# Mutating a minibinder against a Fervidibacillus iron-sulfur cluster assembly protein

The target was an iron-sulfur cluster assembly protein from Fervidibacillus.

Target sequence: MKIIERCYEELKYVFDPELAVNIVDLGLIDHIDLTDDHSVTVTMNVLEHTKKDDIACLVKGVKYALRFVDGIEKVKVNIVSNPSWTPERMNEQMKKQLIG

Starting minibinder: DSDLKRIKKILELLENGEKDEVFKELEKIGENPDYRDKAEEIIELLTSGGTSPRDILNSLYDLMYVVYQYEKKEKKKKKDKKKKQ

Structure prediction before any mutation:
């Protein structure tokens, strides 16, 4: 399994504190870049009105979860607001659960 | 091996609302003295009324880091023993 694919698998264990849904299924991850042999950068959204303490919790979860991917020693997280997150970024099953 | 797998199981169990199994898994991970204080902290958070999901998740992520540090240290010890033989 490629390093980026392993990153997505590990990020399924990082949860939004309010919704109790993992950040991959929630569609928060925009992309992941492998920036050198041992470093990755995760570019992600947060949901509208996410509190600063909840953002810090998400960032901690991402950084610690990706430490378990062989070859990764440094993780940087970029929080972006453009483009905005929309419900269309969730998979259909999760969207029905949260919105329906 | 996989104290990390146990933490991942705990996170899945919490997502699924299986709180009794979470306690069982936390007790198992707390058998290692290096994890016991953090495991007991998480058990206390889960049994306290009004504890936020953020606090529980933060503590589980902290436990991930404790496990990472322990496994890194044990890997180094195993490597050093092979050199001395």
């Amino acid at each position: 399994m490629k390093i980026i694919e392993r990153c997505y698998e590990e990020l399924k264990y990082v949860f939004d504190p309010e919704l109790a849904v993992n950040i991959v299924d929630l569609g928060l991850i925009d992309h992941i870049d492998l920036t050198d042999d041992h470093s990755v950068t995760v570019t992600m959204n947060v949901l509208e009105h996410t509190k600063k303490d909840d953002i810090a919790c998400l960032v901690k979860g991402v950084k610690y979860a990706l430490r378990f991917v062989d070859g990764i020693e440094k993780v940087k997280v970029n929080i972006v607001s453009n483009p905005s997150w929309t419900p269309e970024r969730m998979n259909e099953q999760m969207k029905k659960q949260l919105i329906g | 091996d996989s104290d990390l797998k146990r933490i991942k199981k705990i996170l899945e169990l919490l997502e699924n609302g299986e709180k009794d199994e979470v306690f069982k898994e936390l007790e198992k991970i707390g058998e290692n003295p290096d994890y016991r204080d953090k495991a007991e902290e998480i058990i206390e958070l889960l049994t306290s009324g009004g504890t936020s999901p953020r606090d529980i998740l933060n503590s589980l992520y902290d436990l991930m880091y404790v496990v990472y540090q322990y496994e890194k240290k044990e890997k180094k010890k195993k490597k050093d023993k092979k050199k001395k033989q």

All structures and binding changes described here came from computer prediction, with nothing measured at the bench.

## Candidate 1: Lys8His and Leu11Lys

Lys8His with Leu11Lys underperformed the starting design in silico. In the binder's first helix, Lys8 had formed a salt bridge with target Glu10 and rested on target Tyr13. Histidine kept the packing but offered Glu10 only a hydrogen bond. Lys11 retained leucine's contact with target Phe15 and added packing and a backbone hydrogen bond at Tyr13, while binder Glu12 lost its hydrogen bond to that tyrosine. Either the missing salt bridge or a charge beside aromatic rings could have been costly. The starting design remained the incumbent.

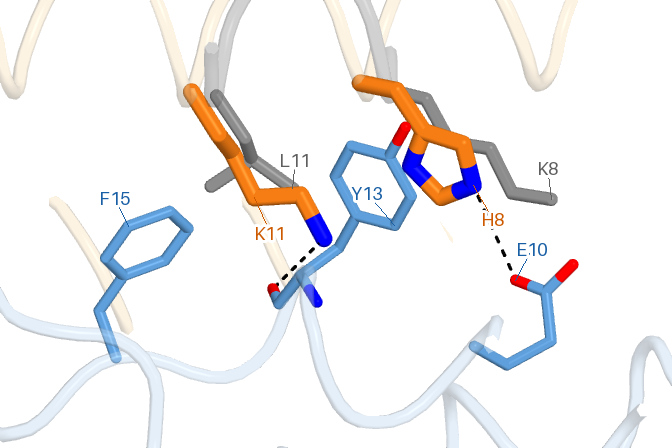
Lys8His and Leu11Lys beside target Glu10, Tyr13 and Phe15, with old side chains in gray, new ones in orange and target residues in blue. In every panel, a dashed line is a polar contact in that particular model; the text follows the consensus of the predictions, so the two can differ.

## Candidate 2: Met64Trp

Met64Trp was predicted to diminish binding and was dropped. Methionine, in the binder's fourth helix, had only grazed target Ala65 and Phe68. Tryptophan packed against both and reached target Tyr13. The added contact did not explain the decline, although a rigid, bulky ring may have been awkward to accommodate.

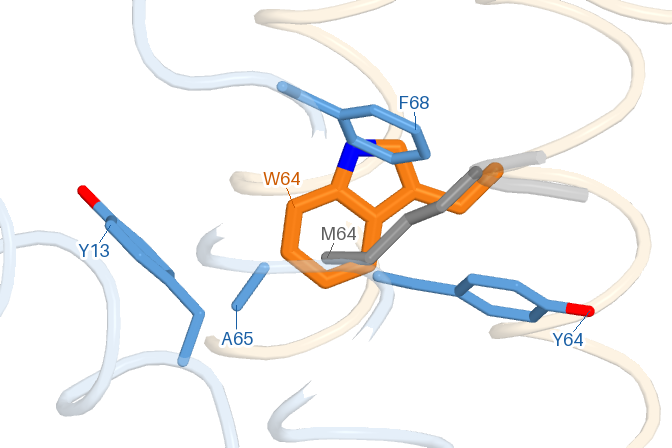
Met64Trp with target Tyr13, Tyr64, Ala65 and Phe68.

## Candidate 3: Leu4Val and Arg54Gly

The calculation strongly disfavored Leu4Val with Arg54Gly, and the incumbent stood. Binder Leu4 had packed on target Phe68. Arg54, in the fourth helix, had lain across target Asp53, Asp54 and Cys57, forming a salt bridge with Asp54. The candidate had no reliable docked structure. Glycine removes the charge and tends to destabilize helices, making it a plausible cause, but the shorter valine could also have contributed.

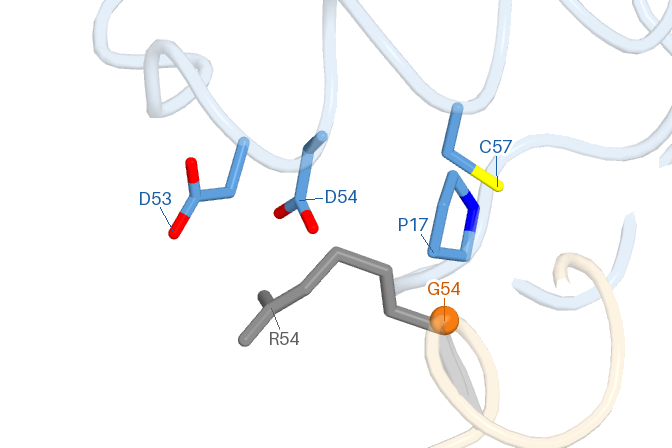
Arg54Gly, overlaid on the earlier design's pose, with target Pro17, Asp53, Asp54 and Cys57.

## Candidate 4: Lys8Glu and Arg54Gln

Lys8Glu with Arg54Gln was expected to give a much weaker binder and was discarded. The model could not place it with confidence. Both original side chains had paired with target acids, Lys8 with Glu10 and Arg54 with Asp54. Glutamate reversed one charge and glutamine removed the other, so lost electrostatic attraction was a likely explanation.

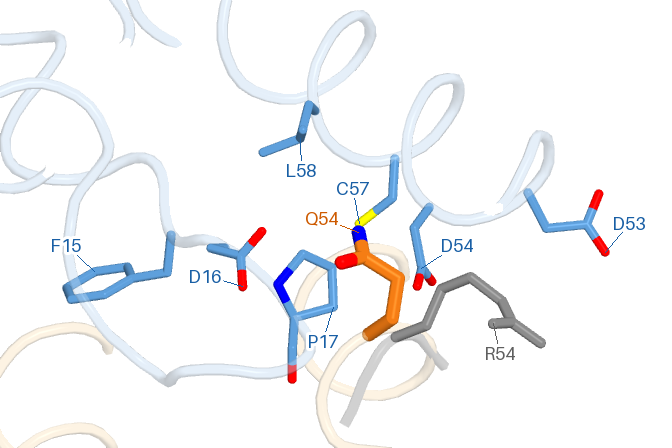
Arg54Gln, overlaid on the earlier design's pose, near target Pro17, Asp53, Asp54 and Cys57.

## Candidate 5: Tyr61Phe and Met64Glu

Together, Tyr61Phe and Met64Glu were predicted to be severely damaging, leaving the incumbent in place. Binder Tyr61 had packed among target Val14, Cys57, Lys60 and Gly61 and hydrogen-bonded to the backbone of target Phe15. No trustworthy pose emerged. Phenylalanine lacks tyrosine's hydroxyl, while Glu64 put a charge where methionine had bordered the nonpolar target residues Ala65 and Phe68. Their effects could not be separated.

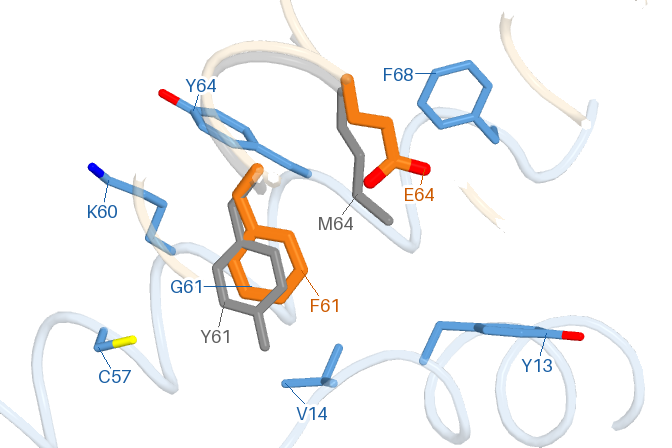
Tyr61Phe and Met64Glu, overlaid on the earlier design's pose, with target Val14, Cys57, Lys60, Gly61, Tyr64 and Phe68.

## Candidate 6: Tyr68Phe

Tyr68Phe was predicted to be tolerated, with no gain to displace the incumbent. Either ring at this fourth-helix position packed on target Arg67 and Phe68, suggesting that the hydroxyl added little.

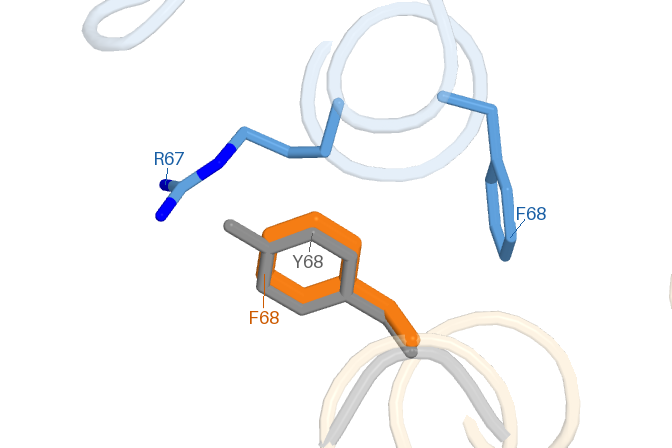
Binder mutation Tyr68Phe against target Arg67 and Phe68.

## Candidate 7: Tyr61Met

Tyr61Met fell far below the incumbent in silico and was rejected. Its binding mode was uncertain. As a lone mutation, it showed how much the prediction depended on binder Tyr61. Methionine is hydrophobic, but it probably could replace neither the flat ring against target Val14, Cys57, Lys60 and Gly61 nor the hydrogen bond to the target's Phe15 backbone.

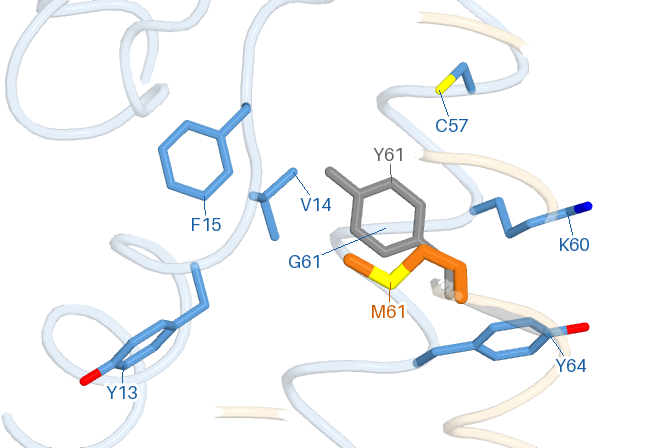
Tyr61Met, overlaid on the earlier design's pose, among target Val14, Phe15, Cys57, Lys60 and Gly61.

## Candidate 8: Lys84Pro

Lys84Pro left predicted binding essentially unchanged and was not kept. At the far end of the binder's fourth helix, neither residue made lasting contact with the target, so even a helix-breaking proline apparently mattered little.

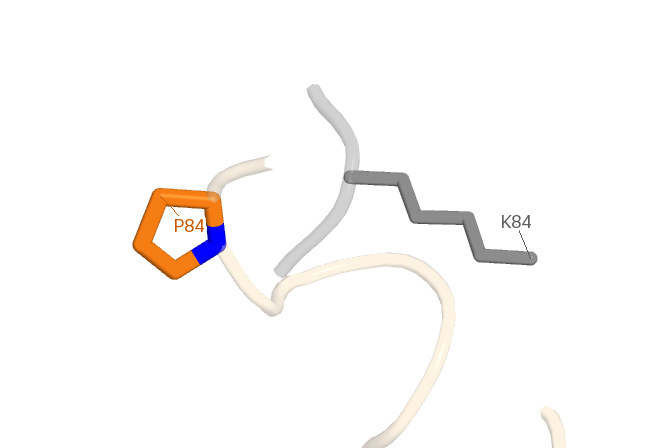
Lys84Pro, with the old binder overlaid on the new pose and no target residue near enough to draw.

## Candidate 9: Glu15Ala and Pro53Leu

Glu15Ala with Pro53Leu was predicted to boost binding, and the pair became part of a new incumbent. Ala15, in the binder's first helix, kept glutamate's contact with target Phe15 and added target Ala20. In the fourth helix, Pro53 had only brushed target Pro17, whereas leucine packed on both Pro17 and Ala20. Binder Arg54 also reached Pro17, though binder Glu12 lost its hydrogen bond to target Tyr13. Better nonpolar coverage of this target loop probably explained the gain, with neither mutation individually credited.

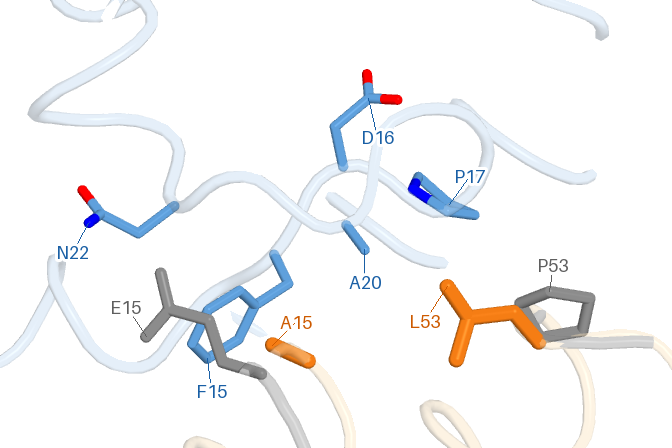
Glu15Ala and Pro53Leu beside target Phe15, Asp16, Pro17, Ala20 and Asn22.

## Candidate 10: Glu12Lys and Ala15Glu

Glu12Lys with Ala15Glu was disfavored by the calculation, so the incumbent was retained. Binder Lys12 still packed on target Tyr13 and gained a hydrogen bond to the backbone of the target's own Lys12. The restored binder Glu15 touched target Phe15 but no longer Ala20, and binder Arg54 lost target Pro17. This fitted a preference for alanine beside the loop, though the new lysine might also have been responsible.

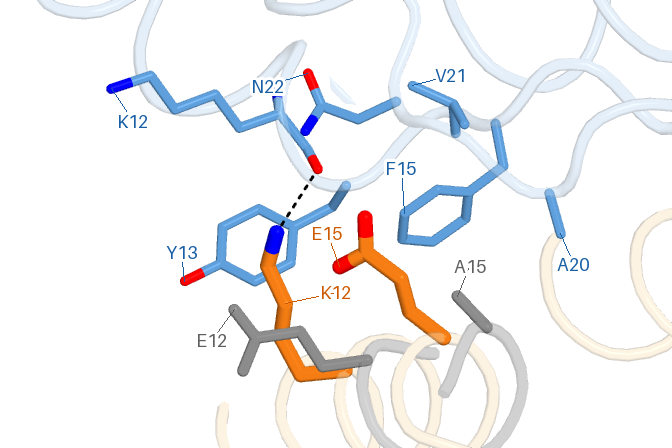
Glu12Lys and Ala15Glu with target Lys12, Tyr13, Phe15 and Ala20.

## Candidate 11: Tyr65His

Tyr65His outperformed the incumbent in silico and was carried forward. Histidine, in the binder's fourth helix, packed on target Tyr64 just as tyrosine had. The smaller, more polar ring may have suited the site, but the contacts offered no clear reason for the improvement.

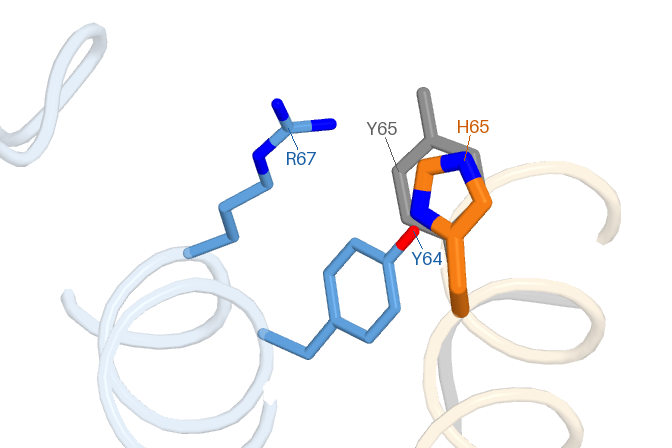
Tyr65His next to target Tyr64 and Arg67.

## Candidate 12: Lys8Tyr and Met64Gln

The calculation was indifferent to Lys8Tyr with Met64Gln, and neither was adopted. Binder Tyr8 replaced the salt bridge to target Glu10 with a hydrogen bond and packing, while staying on target Tyr13. Binder Met64 by now packed on target Tyr64, Ala65 and Phe68, of which glutamine kept only Phe68. Both mutations may have been mild, or their effects may have cancelled.

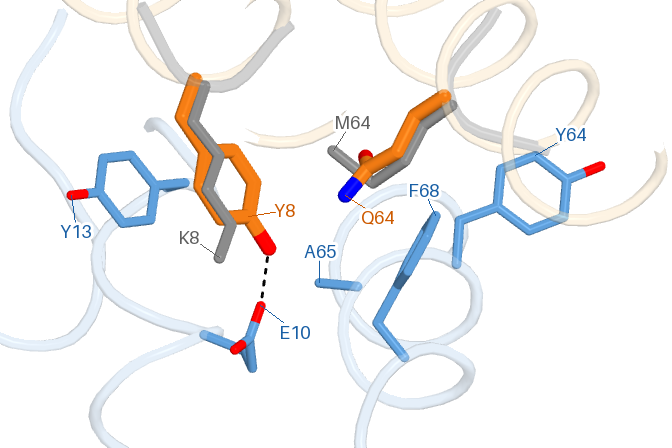
Lys8Tyr and Met64Gln with target Glu10, Tyr13, Tyr64, Ala65 and Phe68.

## Candidate 13: Tyr68Phe

Retested on the current incumbent, Tyr68Phe again proved neutral in silico and was left out. Packing on target Arg67 and Phe68 persisted, so the hydroxyl still looked dispensable with histidine at binder position 65.

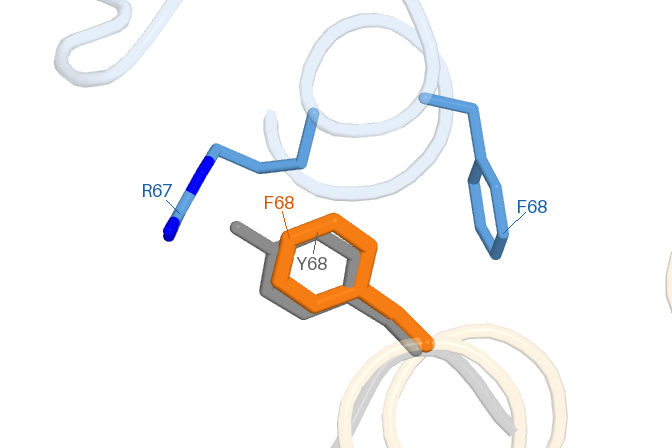
The binder's Tyr68Phe mutation beside target Arg67 and Phe68.

## Candidate 14: Lys84Pro

Lys84Pro was once more predicted to be tolerated without benefit, and the incumbent stayed. This end of the binder still had no persistent contact with the target.

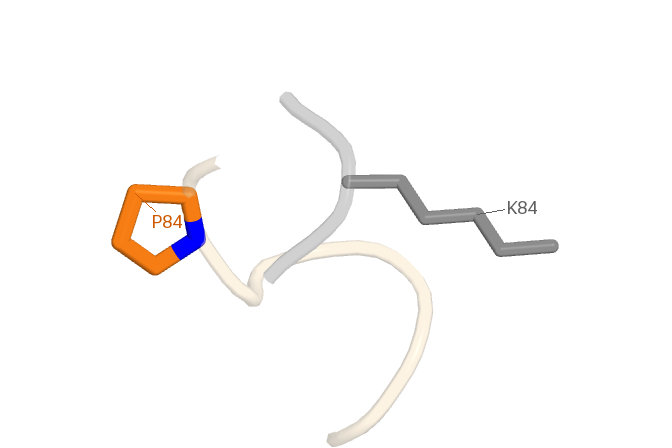
Lys84Pro, with the old binder superposed on the new pose and no target residue within drawing range.

## Candidate 15: Asn58Ser and Lys72Asp

Asn58Ser with Lys72Asp was expected to bind about as well as the incumbent and did not replace it. In the binder's fourth helix, Ser58 exchanged asparagine's packing on target Cys57 for a hydrogen bond to target Lys60, perhaps an even trade. Position 72 had no stable target contact with either charge. Binder Val67 newly touched target Phe68.

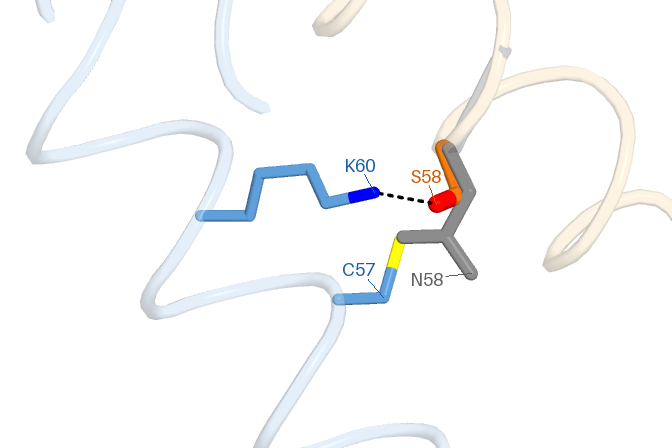
Asn58Ser between target Cys57 and Lys60.

## Candidate 16: Arg54Thr and Leu57Gln

Arg54Thr with Leu57Gln was expected to yield a weaker binder and was set aside. Binder Thr54 still touched target Asp54 and Cys57, but lost target Asp53 and replaced the salt bridge with a hydrogen bond. Binder Gln57 stayed on target Pro17 but traded leucine's packing on target Phe15 for a bond to its backbone. Binder Leu53 also lost target Ala20. The new hydrogen bonds apparently did not make up for the lost charge pairing and nonpolar contact.

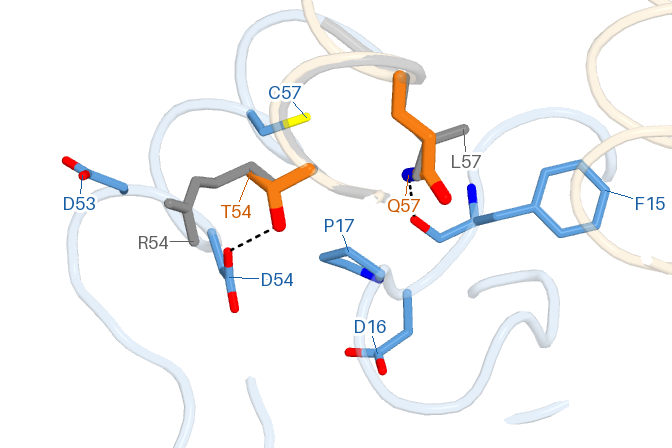
Arg54Thr and Leu57Gln with target Phe15, Asp16, Pro17, Asp53, Asp54 and Cys57.

## Candidate 17: Leu4Glu and Glu12Thr

Leu4Glu with Glu12Thr was predicted to be advantageous, and this candidate became the incumbent. In the binder's first helix, Glu4 kept leucine's contact with target Phe68 but sat near the like-charged target Glu10. Thr12 only skimmed target Tyr13 and Phe15, where glutamate had packed on Tyr13, and binder Leu11 lost Phe15. These contacts did not account for the gain, and neither mutation was tested alone.

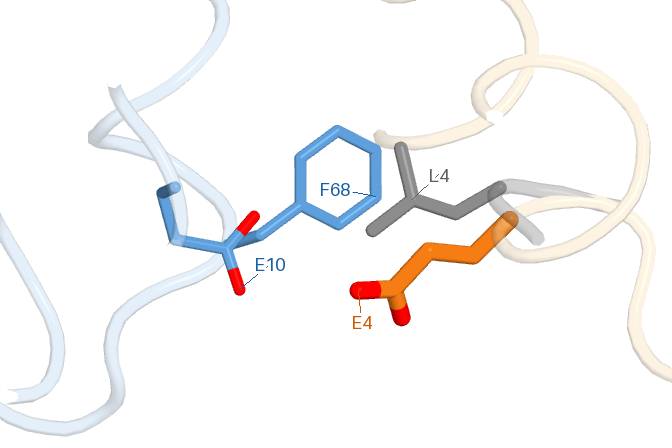
Leu4Glu near target Glu10 and Phe68.

## Candidate 18: Lys8Trp

Lys8Trp underperformed in silico, and the incumbent held. Tryptophan packed on target Glu10 and Tyr13 but made no polar bond to Glu10. Binder Leu11 regained target Phe15, while binder Asp62 lost its packing on target Lys60. Since tyrosine had hydrogen-bonded to Glu10 in a neutral pair, the position seemed to need a polar partner for that acid, although histidine's bond had not been enough alongside Leu11Lys.

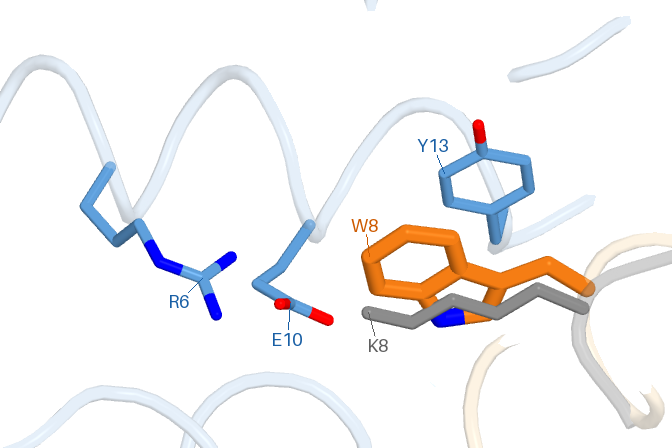
Lys8Trp with target Arg6, Glu10 and Tyr13.

## The final design and what the target favored

The best design was candidate 17, which carried Leu4Glu, Glu12Thr, Glu15Ala, Pro53Leu and Tyr65His. It was expected to be a much stronger binder than the starting design, and its interface was modelled with confidence.

Final sequence: DSDEKRIKKILTLLANGEKDEVFKELEKIGENPDYRDKAEEIIELLTSGGTSLRDILNSLYDLMHVVYQYEKKEKKKKKDKKKKQ

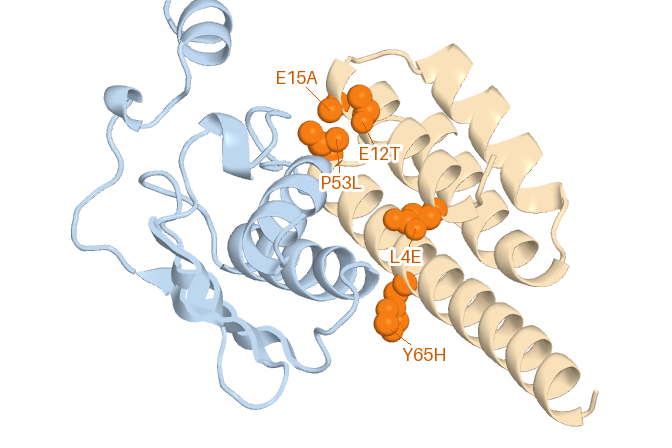
The final complex, with the target in pale blue, the binder in pale orange and side chains that differ from the start as orange spheres.

The predictions favored tyrosine at binder position 61, packed among target Val14, Cys57, Lys60 and Gly61 and bonded to the Phe15 backbone. Around it, they favored charges complementary to the target's: Lys8 for Glu10 and Arg54 for Asp54. Every candidate lacking Arg54 did worse, though each carried a second mutation. Binder Asp62 paired with target Lys60 but was never varied.

The target loop bearing Phe15, Pro17 and Ala20 appeared to prefer nonpolar partners, supplied by binder Ala15, Leu53 and Leu57. Target Tyr64, Arg67 and Phe68 were covered by binder Met64, His65 and Tyr68, with histidine preferred to tyrosine at 65 and either tyrosine or phenylalanine accepted at 68. Binder Glu4 and Thr12 were favored only as a pair, for unclear reasons.

The calculations argued against replacing binder Tyr61, placing tryptophan at 8 or 64, removing both positive charges that faced the target's acids, and trading salt bridges and nonpolar packing for hydrogen bonds alone.